Student: A tyrosine stands out on a strand of this target, an HTH gntR-type domain-containing protein, in a site that mixes hydrophobic and charged side chains.

The target sequence is MYIEIDETSRVPVYLQLANQMIHHIAEGNVVPYDQLPSGRAFAKSLQINMHTVNKAYHYLEEKQLILVQPKSGAIIHPDALKAATKVEREDLISRLKPIIDEAKCKQLDVADLLKLIEKGEG

The starting design, a 65-residue minibinder, is MEELLAKMAKLAKEISKKQQEYEQWLAENPNASEEEKREQEREIPILKDEFWKLFEEYKKLKAAQ

In silico complex, binder last:
């Protein structure tokens, strides 16, 4: 799984890691039941703080995208690719709406924006 | 193999449900002691231990393919 960390970004490193892992799950590059490295092993591989990896894993577990076992690492959650619950859908919509509204203020065509994201801006 | 995957999926769903219930409880009890928190979440590590035992069995079966 390819992960690229930018220490100069305004985005916290744990969120950069989490978002790229979400992307790999969404694209099918990792699938339910796949095993993830321990926080220590992954931190060593990425040359970042172990607490940062643990924070990213916690973030992902809260979204039910992974299942964490403290001594054994984590797996991709069996339900990671299941249809969103009503609550999950409402949460995603509420987080997207401010972004969509800002795009409209800046005269961006929302459909074109989504096409750019699908072509590799994400 | 089918039965093993079904058991794992059921446990994962139960763990997720217990985690969500615990998070709701934490929001309703912001001043709870560490002892109260530990008691409230006590089932989660038990269910996780069961899940991981099944996952080790799953890995063995998958490696034999």
């Amino acid at each position: 799984m390819y992960i690229e960390i930018d220490e100069t970004s305004r985005v916290p490193v744990y969120l950069q890691l989490a978002n790229q892992m979400i992307h790999h799950i969404a694209e099918g590059n990792v699938v339910p039941y796949d095993q993830l490295p321990s926080g220590r092993a992954f931190a060593k591989s990425l040359q970042i703080n172990m607490h940062t990896v643990n924070k990213a894993y916690h973030y992902l577990e809260e979204k039910q995208l992974i299942l964490v076992q403290p001594k054994s690492g984590a797996i991709i959650h069996p339900d990671a690719l299941k249809a969103a619950t009503k609550v999950e859908r409402e949460d995603l919509i509420s987080r997207l709406k401010p972004i969509i509204d800002e795009a409209k203020c800046k005269q961006l065509d929302v459909a074109d924006l989504l096409k750019l994201i699908e072509k590799g801006e994400g | 193999m089918e039965e093993l995957l079904a058991k794992m999926a059921k446990l994962a769903k139960e763990i997720s449900k217990k985690q969500q219930e615990y998070e709701q409880w934490l929001a309703e009890n912001p001043n709870a002691s560490e002892e109260e928190k530990r008691e409230q979440e006590r089932e989660i590590p038990i269910l996780k231990d069961e899940f991981w035992k099944l996952f080790e069995e799953y890995k063995k079966l998958k490696a034999a393919q």

How do they meet?

Tutor: All structures and effects on binding here come from a prediction model, not from laboratory measurement. That tyrosine is the target's Tyr33, and the binder's Leu5, Met8 and Tyr58 rest against it. The rest of both binder helices' contact surface covers the target's Leu67, Ile75 and Pro78 and their polar neighbours.

Student: What happens with the replacement Trp52 to Leu, in the binder's second helix?

Tutor: It is predicted to be very harmful. Trp52 hydrogen-bonds to the target's Gln69 and lies against Gln69, Ala74 and Ile75. With leucine, the model finds no reliable placement for the binder, so there are no new contacts to inspect. A small branched side chain probably cannot cover this stretch as a flat ring does.

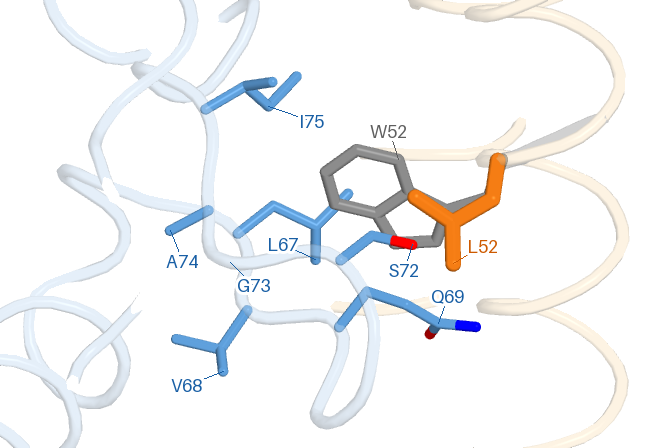
Trp52 to Leu, laid onto the parent's pose near Gln69, Ala74 and Ile75, with the old side chain gray, the new one orange and target residues blue. In every panel, a dashed line is a polar contact in that particular model; the discussion ignores those that don't recur across predictions.

Student: And Lys48 to Met, on the same helix?

Tutor: Predicted binding is greatly reduced. Lys48 forms a salt bridge with the target's Glu61 and a hydrogen bond to the backbone of Val68. Methionine has a similar shape but no charged amino group to do either, which may be why the complex becomes uncertain.

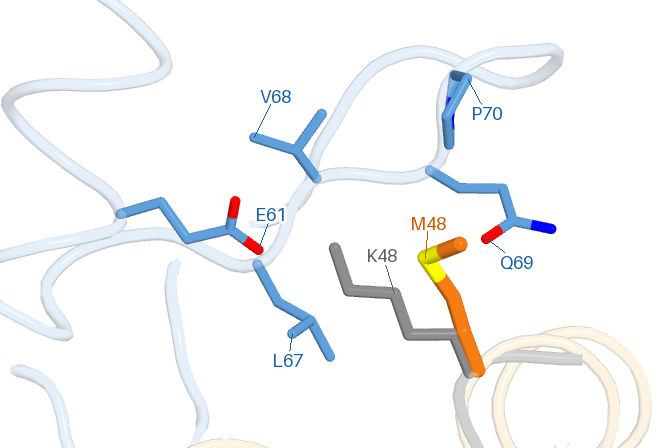
Lys48 to Met, laid onto the parent's pose near Glu61 and Val68.

Student: What about its neighbour, Asp49 to Glu?

Tutor: Predicted binding is about unchanged, and the parent stays. Asp49 only grazes the target's Gln69, and the longer glutamate makes no lasting contact. The hydrogen bond from binder Lys59 to target Gln35 also disappears, apparently at little cost.

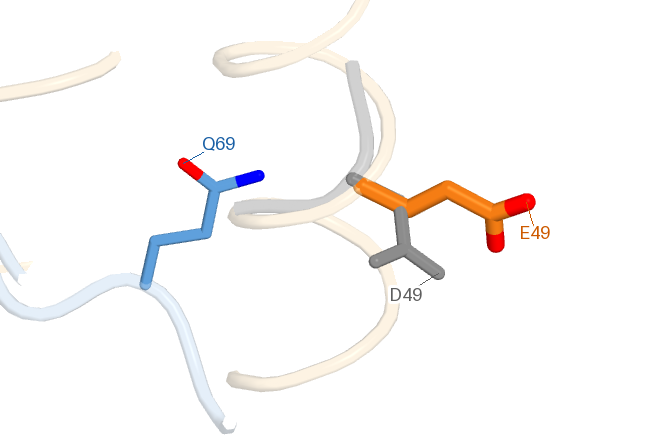
Asp49 to Glu, beside the target's Gln69.

Student: How does Trp52 to Tyr fare?

Tutor: This candidate is a far poorer predicted binder. The model cannot settle on a pose that would show what replaces tryptophan's contacts with the target's Gln69, Ala74 and Ile75. Aromatic character alone is evidently not enough, and the hydroxyl may sit badly here.

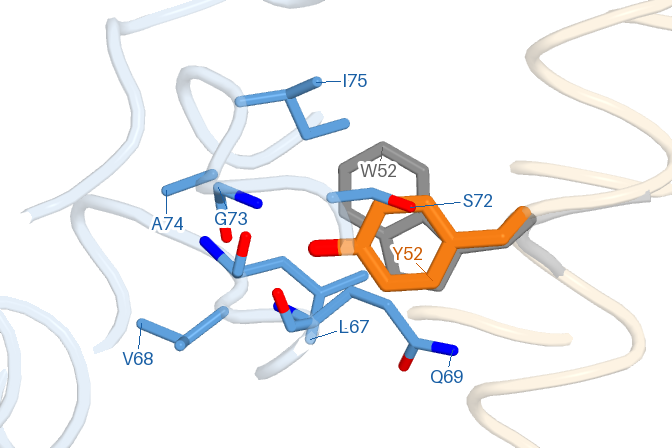
Trp52 to Tyr, laid onto the parent's pose near Gln69, Ala74 and Ile75.

Student: And Phe51 to Tyr, one position earlier?

Tutor: It is much less likely to bind, by the model, and has no dependable pose. Phe51 nestles among the target's Leu67, Ile75 and Pro78, all nonpolar. An added hydroxyl would need both room and a hydrogen-bonding partner, and this patch probably offers neither.

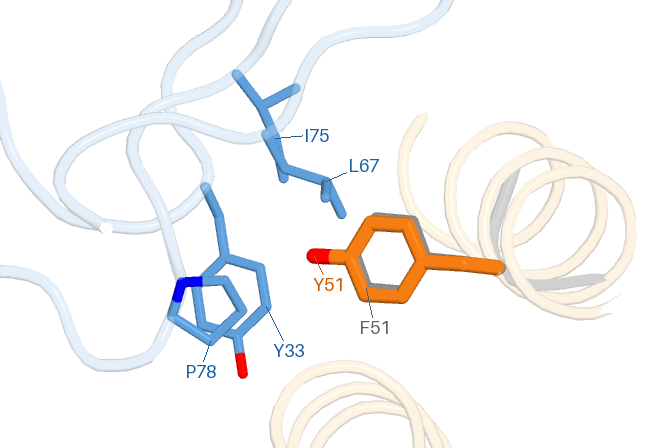
Phe51 to Tyr, laid onto the parent's pose among Leu67, Ile75 and Pro78.

Student: Suppose Ile15 to Leu in the first helix comes with Phe55 to Tyr in the second.

Tutor: The pair is predicted to bind worse. Leu15 touches the target's Leu67, as isoleucine does. Phe55 lies against the target's Gln35 and Ile75, whereas Tyr55 keeps Ile75, leaves Gln35 and hydrogen-bonds to the backbone of Tyr33.

Elsewhere, binder Ser16 gains a hydrogen bond to Gln64 and Trp52 reaches Leu67, but the hydrogen bonds from Trp52 to Gln69 and from Lys59 to Gln35 are lost. New bonds do not guarantee a net gain, and neither replacement can be blamed alone.

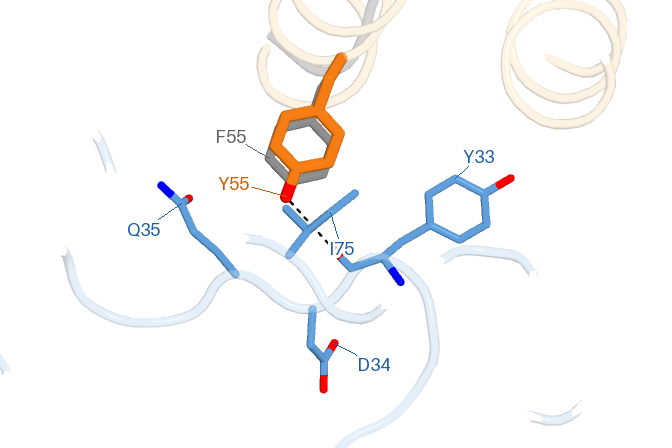
Phe55 to Tyr, near the target's Tyr33, Gln35 and Ile75.

Student: What does Lys59 to Leu do, late in the second helix?

Tutor: It is predicted to be harmless, though no advance on the parent. Lysine's hydrogen bond to the target's Gln35 gives way to a glancing touch, and binder Tyr58 slips off Tyr33. Neither contact seems essential, perhaps because both lie at the edge of the interface.

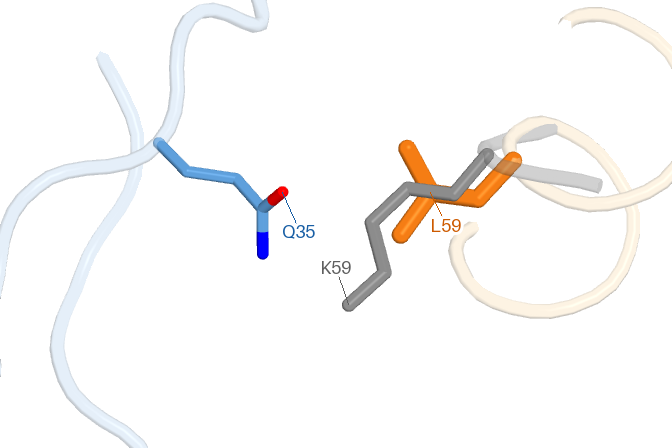
Lys59 to Leu, beside the target's Gln35.

Student: And Ala9 to Leu, in the first helix, together with Phe55 to Met?

Tutor: Predicted binding is sharply reduced. Ala9 hardly reaches the target's Tyr33 and Pro78, while Leu9 presses against Pro78 and Asp79. Met55 keeps Ile75 but gives up Gln35. Binder Trp52 also loses its hydrogen bond to Gln69, and Tyr58 leaves Tyr33. The extra bulk at 9, the missing ring at 55, or both could be responsible.

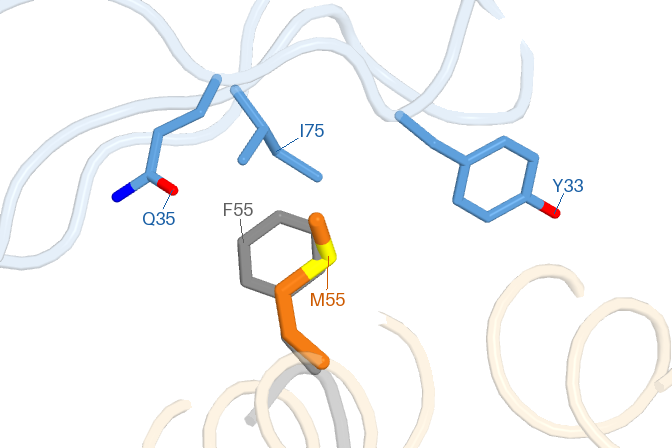
Phe55 to Met, near the target's Tyr33, Gln35 and Ile75.

Student: What of Ser16 to Asn, also in the first helix?

Tutor: The model predicts it to be very harmful and offers no trustworthy pose. Ser16 sits against the target's Gln64 and hydrogen-bonds to His77. Asparagine is polar too, but its larger amide may not fit where a short hydroxyl does.

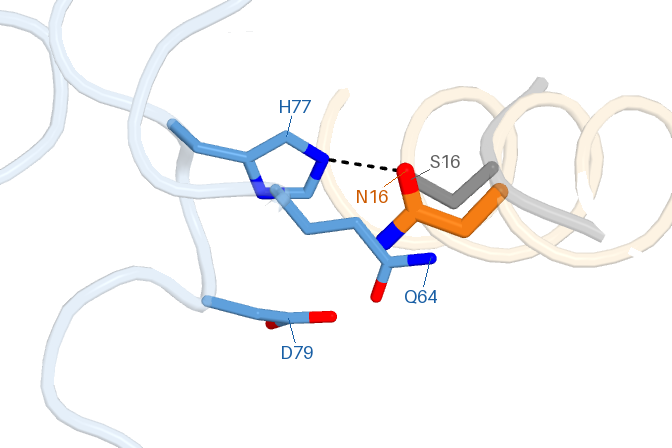
Ser16 to Asn, near the target's Gln64, His77 and Asp79.

Student: Further along that helix, how about Glu23 to Lys?

Tutor: It is predicted to be helpful, and this candidate becomes the parent. Glu23 puts a negative charge close to the target's Glu62, whereas Lys23 forms a salt bridge with it. Turning repulsion into attraction is the likely explanation.

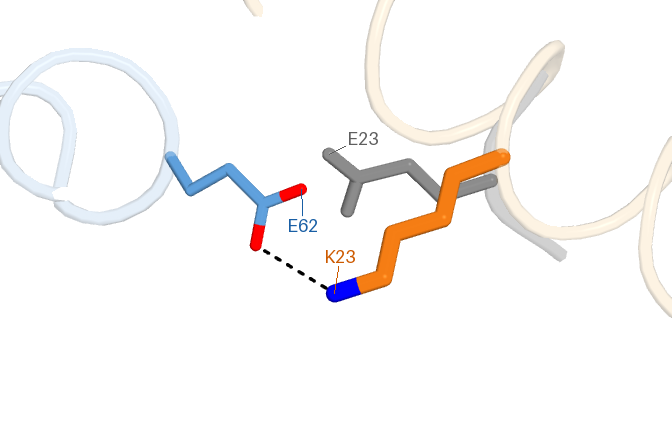
Glu23 to Lys, beside the target's Glu62.

Student: With Lys23 in place, what does Asp49 to Ser do?

Tutor: Predicted binding stays much the same, so the parent is kept. In this parent Asp49 hydrogen-bonds to the target's Gln69, but serine holds no stable contact, and the bond from binder Lys59 to Gln35 goes too. Together with the glutamate result, this suggests that position 49 contributes little.

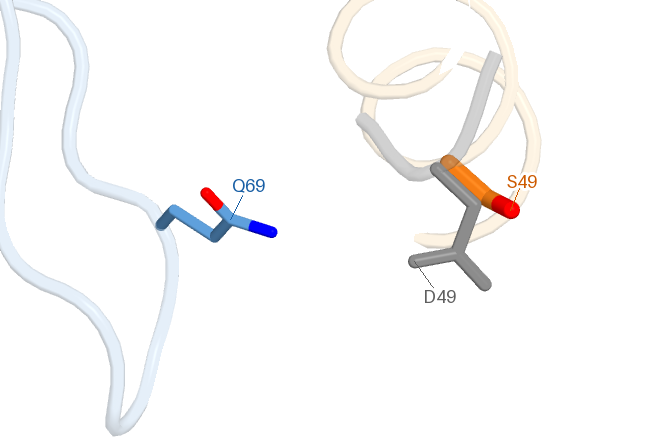
Asp49 to Ser, beside the target's Gln69.

Student: And Ala12 to Asp, in the first helix, combined with Trp52 to Leu?

Tutor: That candidate is predicted to bind far worse, with no convincing placement. Ala12 rests on the target's Pro78, where a charge would plausibly be unwelcome, and Trp52 covers Gln69, Ala74 and Ile75. But Leu52 alone is already very harmful in the starting design's prediction, so we cannot tell what Asp12 adds.

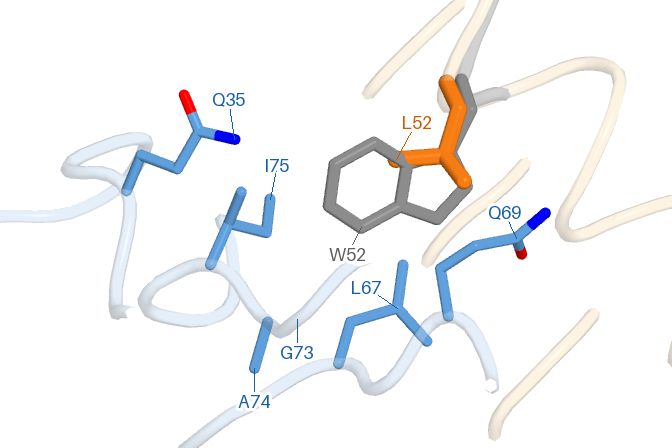
Trp52 to Leu, laid onto the parent's pose near Gln69, Ala74 and Ile75.

Student: What about Lys13 to Arg, in the first helix, with Trp52 to Phe?

Tutor: Predicted binding is improved, and both replacements pass into the new parent. Lys13 has a salt bridge with the target's Asp79. Arg13 keeps it and also lies against that residue, although it comes near the positive Lys82.

Phe52 gives up the hydrogen bond to Gln69 and the contact with Ala74, but stays on Gln69 and Ile75 and adds Leu67 and Val68. Binder Asp49 loses its bond to Gln69 as well. A plain ring may suit this largely hydrophobic stretch, but the gain cannot be assigned to either replacement separately.

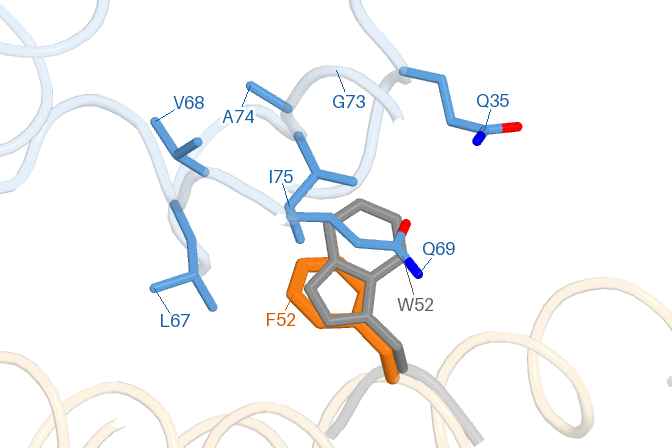
Trp52 to Phe, near the target's Leu67, Val68, Gln69 and Ile75.

Student: From there, what does Phe55 to Leu do?

Tutor: It makes a poorer predicted binder. In this parent Phe55 spans the target's Tyr33, Gln35 and Ile75. Leucine only brushes Tyr33 and Ile75, and binder Tyr58 loses its contact with Tyr33. With no second replacement involved, this suggests that the ring's reach matters as well as its hydrophobicity.

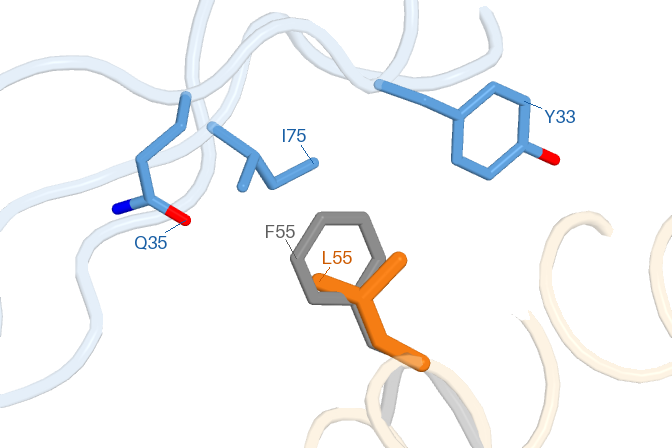
Phe55 to Leu, near the target's Tyr33, Gln35 and Ile75.

Student: And Arg13 to Lys together with Phe52 to His?

Tutor: This one is less likely to bind, by the model, and the binder adopts a different pose. Position 13 leaves the target's Asp79 for Gln35. His52 makes no persistent contact, where phenylalanine covers Leu67, Val68, Gln69 and Ile75. Since Lys13 is compatible with the original pose in earlier parents, the smaller, more polar histidine is the likelier cause, though it is not isolated here.

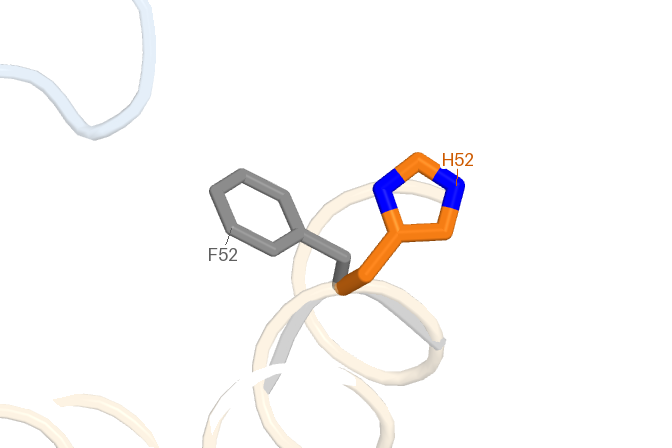
Phe52 to His, with the old binder laid onto the new pose and no target residue close enough to be drawn.

Student: How does Phe52 to Tyr compare?

Tutor: It is predicted to be harmful. Tyr52 keeps the target's Gln69 but loses Leu67, Val68 and Ile75. The only chemical difference is a hydroxyl, which presumably keeps the ring from settling onto those nonpolar residues. That fits tyrosine's poor showing against tryptophan.

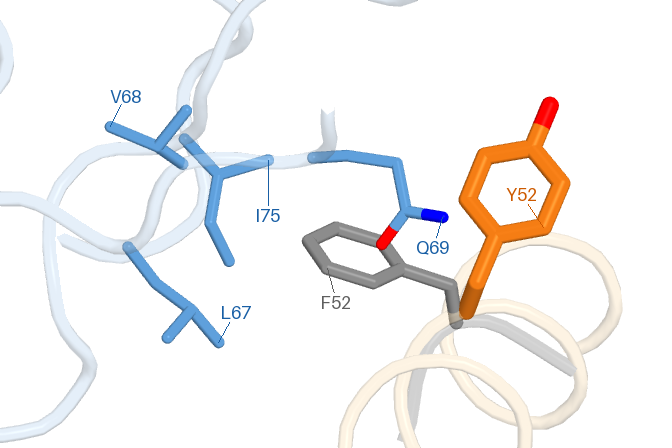
Phe52 to Tyr, near the target's Leu67, Val68, Gln69 and Ile75.

Student: And Tyr58 to Phe, in the second helix?

Tutor: Predicted binding is essentially unchanged, and the parent stays. Either ring lies against the target's Tyr33, so the hydroxyl appears dispensable here.

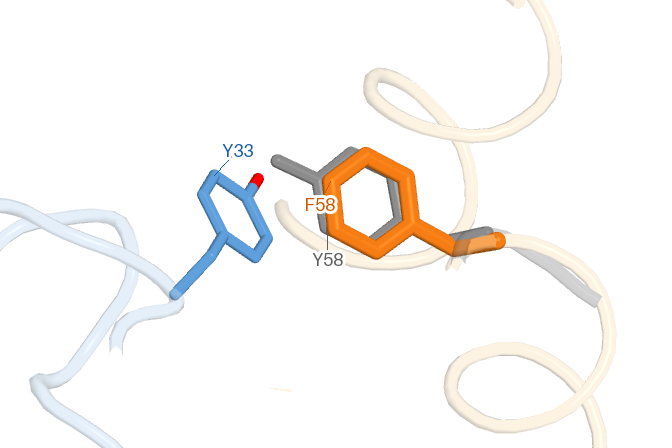
Tyr58 to Phe, beside the target's Tyr33.

Student: Which design comes out best overall?

Tutor: The one carrying Glu23 to Lys, Lys13 to Arg and Trp52 to Phe. It is predicted to bind far better than the starting design, and the model is confident in its interface.

Its sequence is MEELLAKMAKLAREISKKQQEYKQWLAENPNASEEEKREQEREIPILKDEFFKLFEEYKKLKAAQ

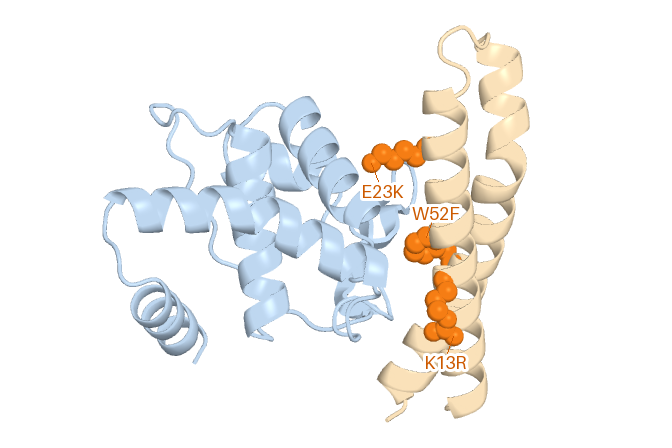
The final complex, with the target pale blue, the binder pale orange and the side chains that differ from the start as orange spheres.

Student: So what does this target want from a binder?

Tutor: The predictions favor a hydrophobic centre, with phenylalanines at binder positions 51, 52 and 55 covering the target's Leu67, Val68, Ile75, Pro78 and Tyr33. Binder Leu5, Met8, Ala12 and Ile15 extend that surface, though their individual roles are not established.

Around it they favor positive charges facing the target's acids: Lys48 at Glu61, Lys23 at Glu62 and, less certainly, Arg13 at Asp79. Binder Gln19 also hydrogen-bonds to Glu61, and position 16 appears to suit a small serine beside His77. Positions 49, 58 and 59 tolerate the replacements tried.

They disfavor tyrosine at 51 or 52, leucine at 52 or 55, asparagine at 16, loss of the charge at 48, and a negative charge facing the target's Glu62.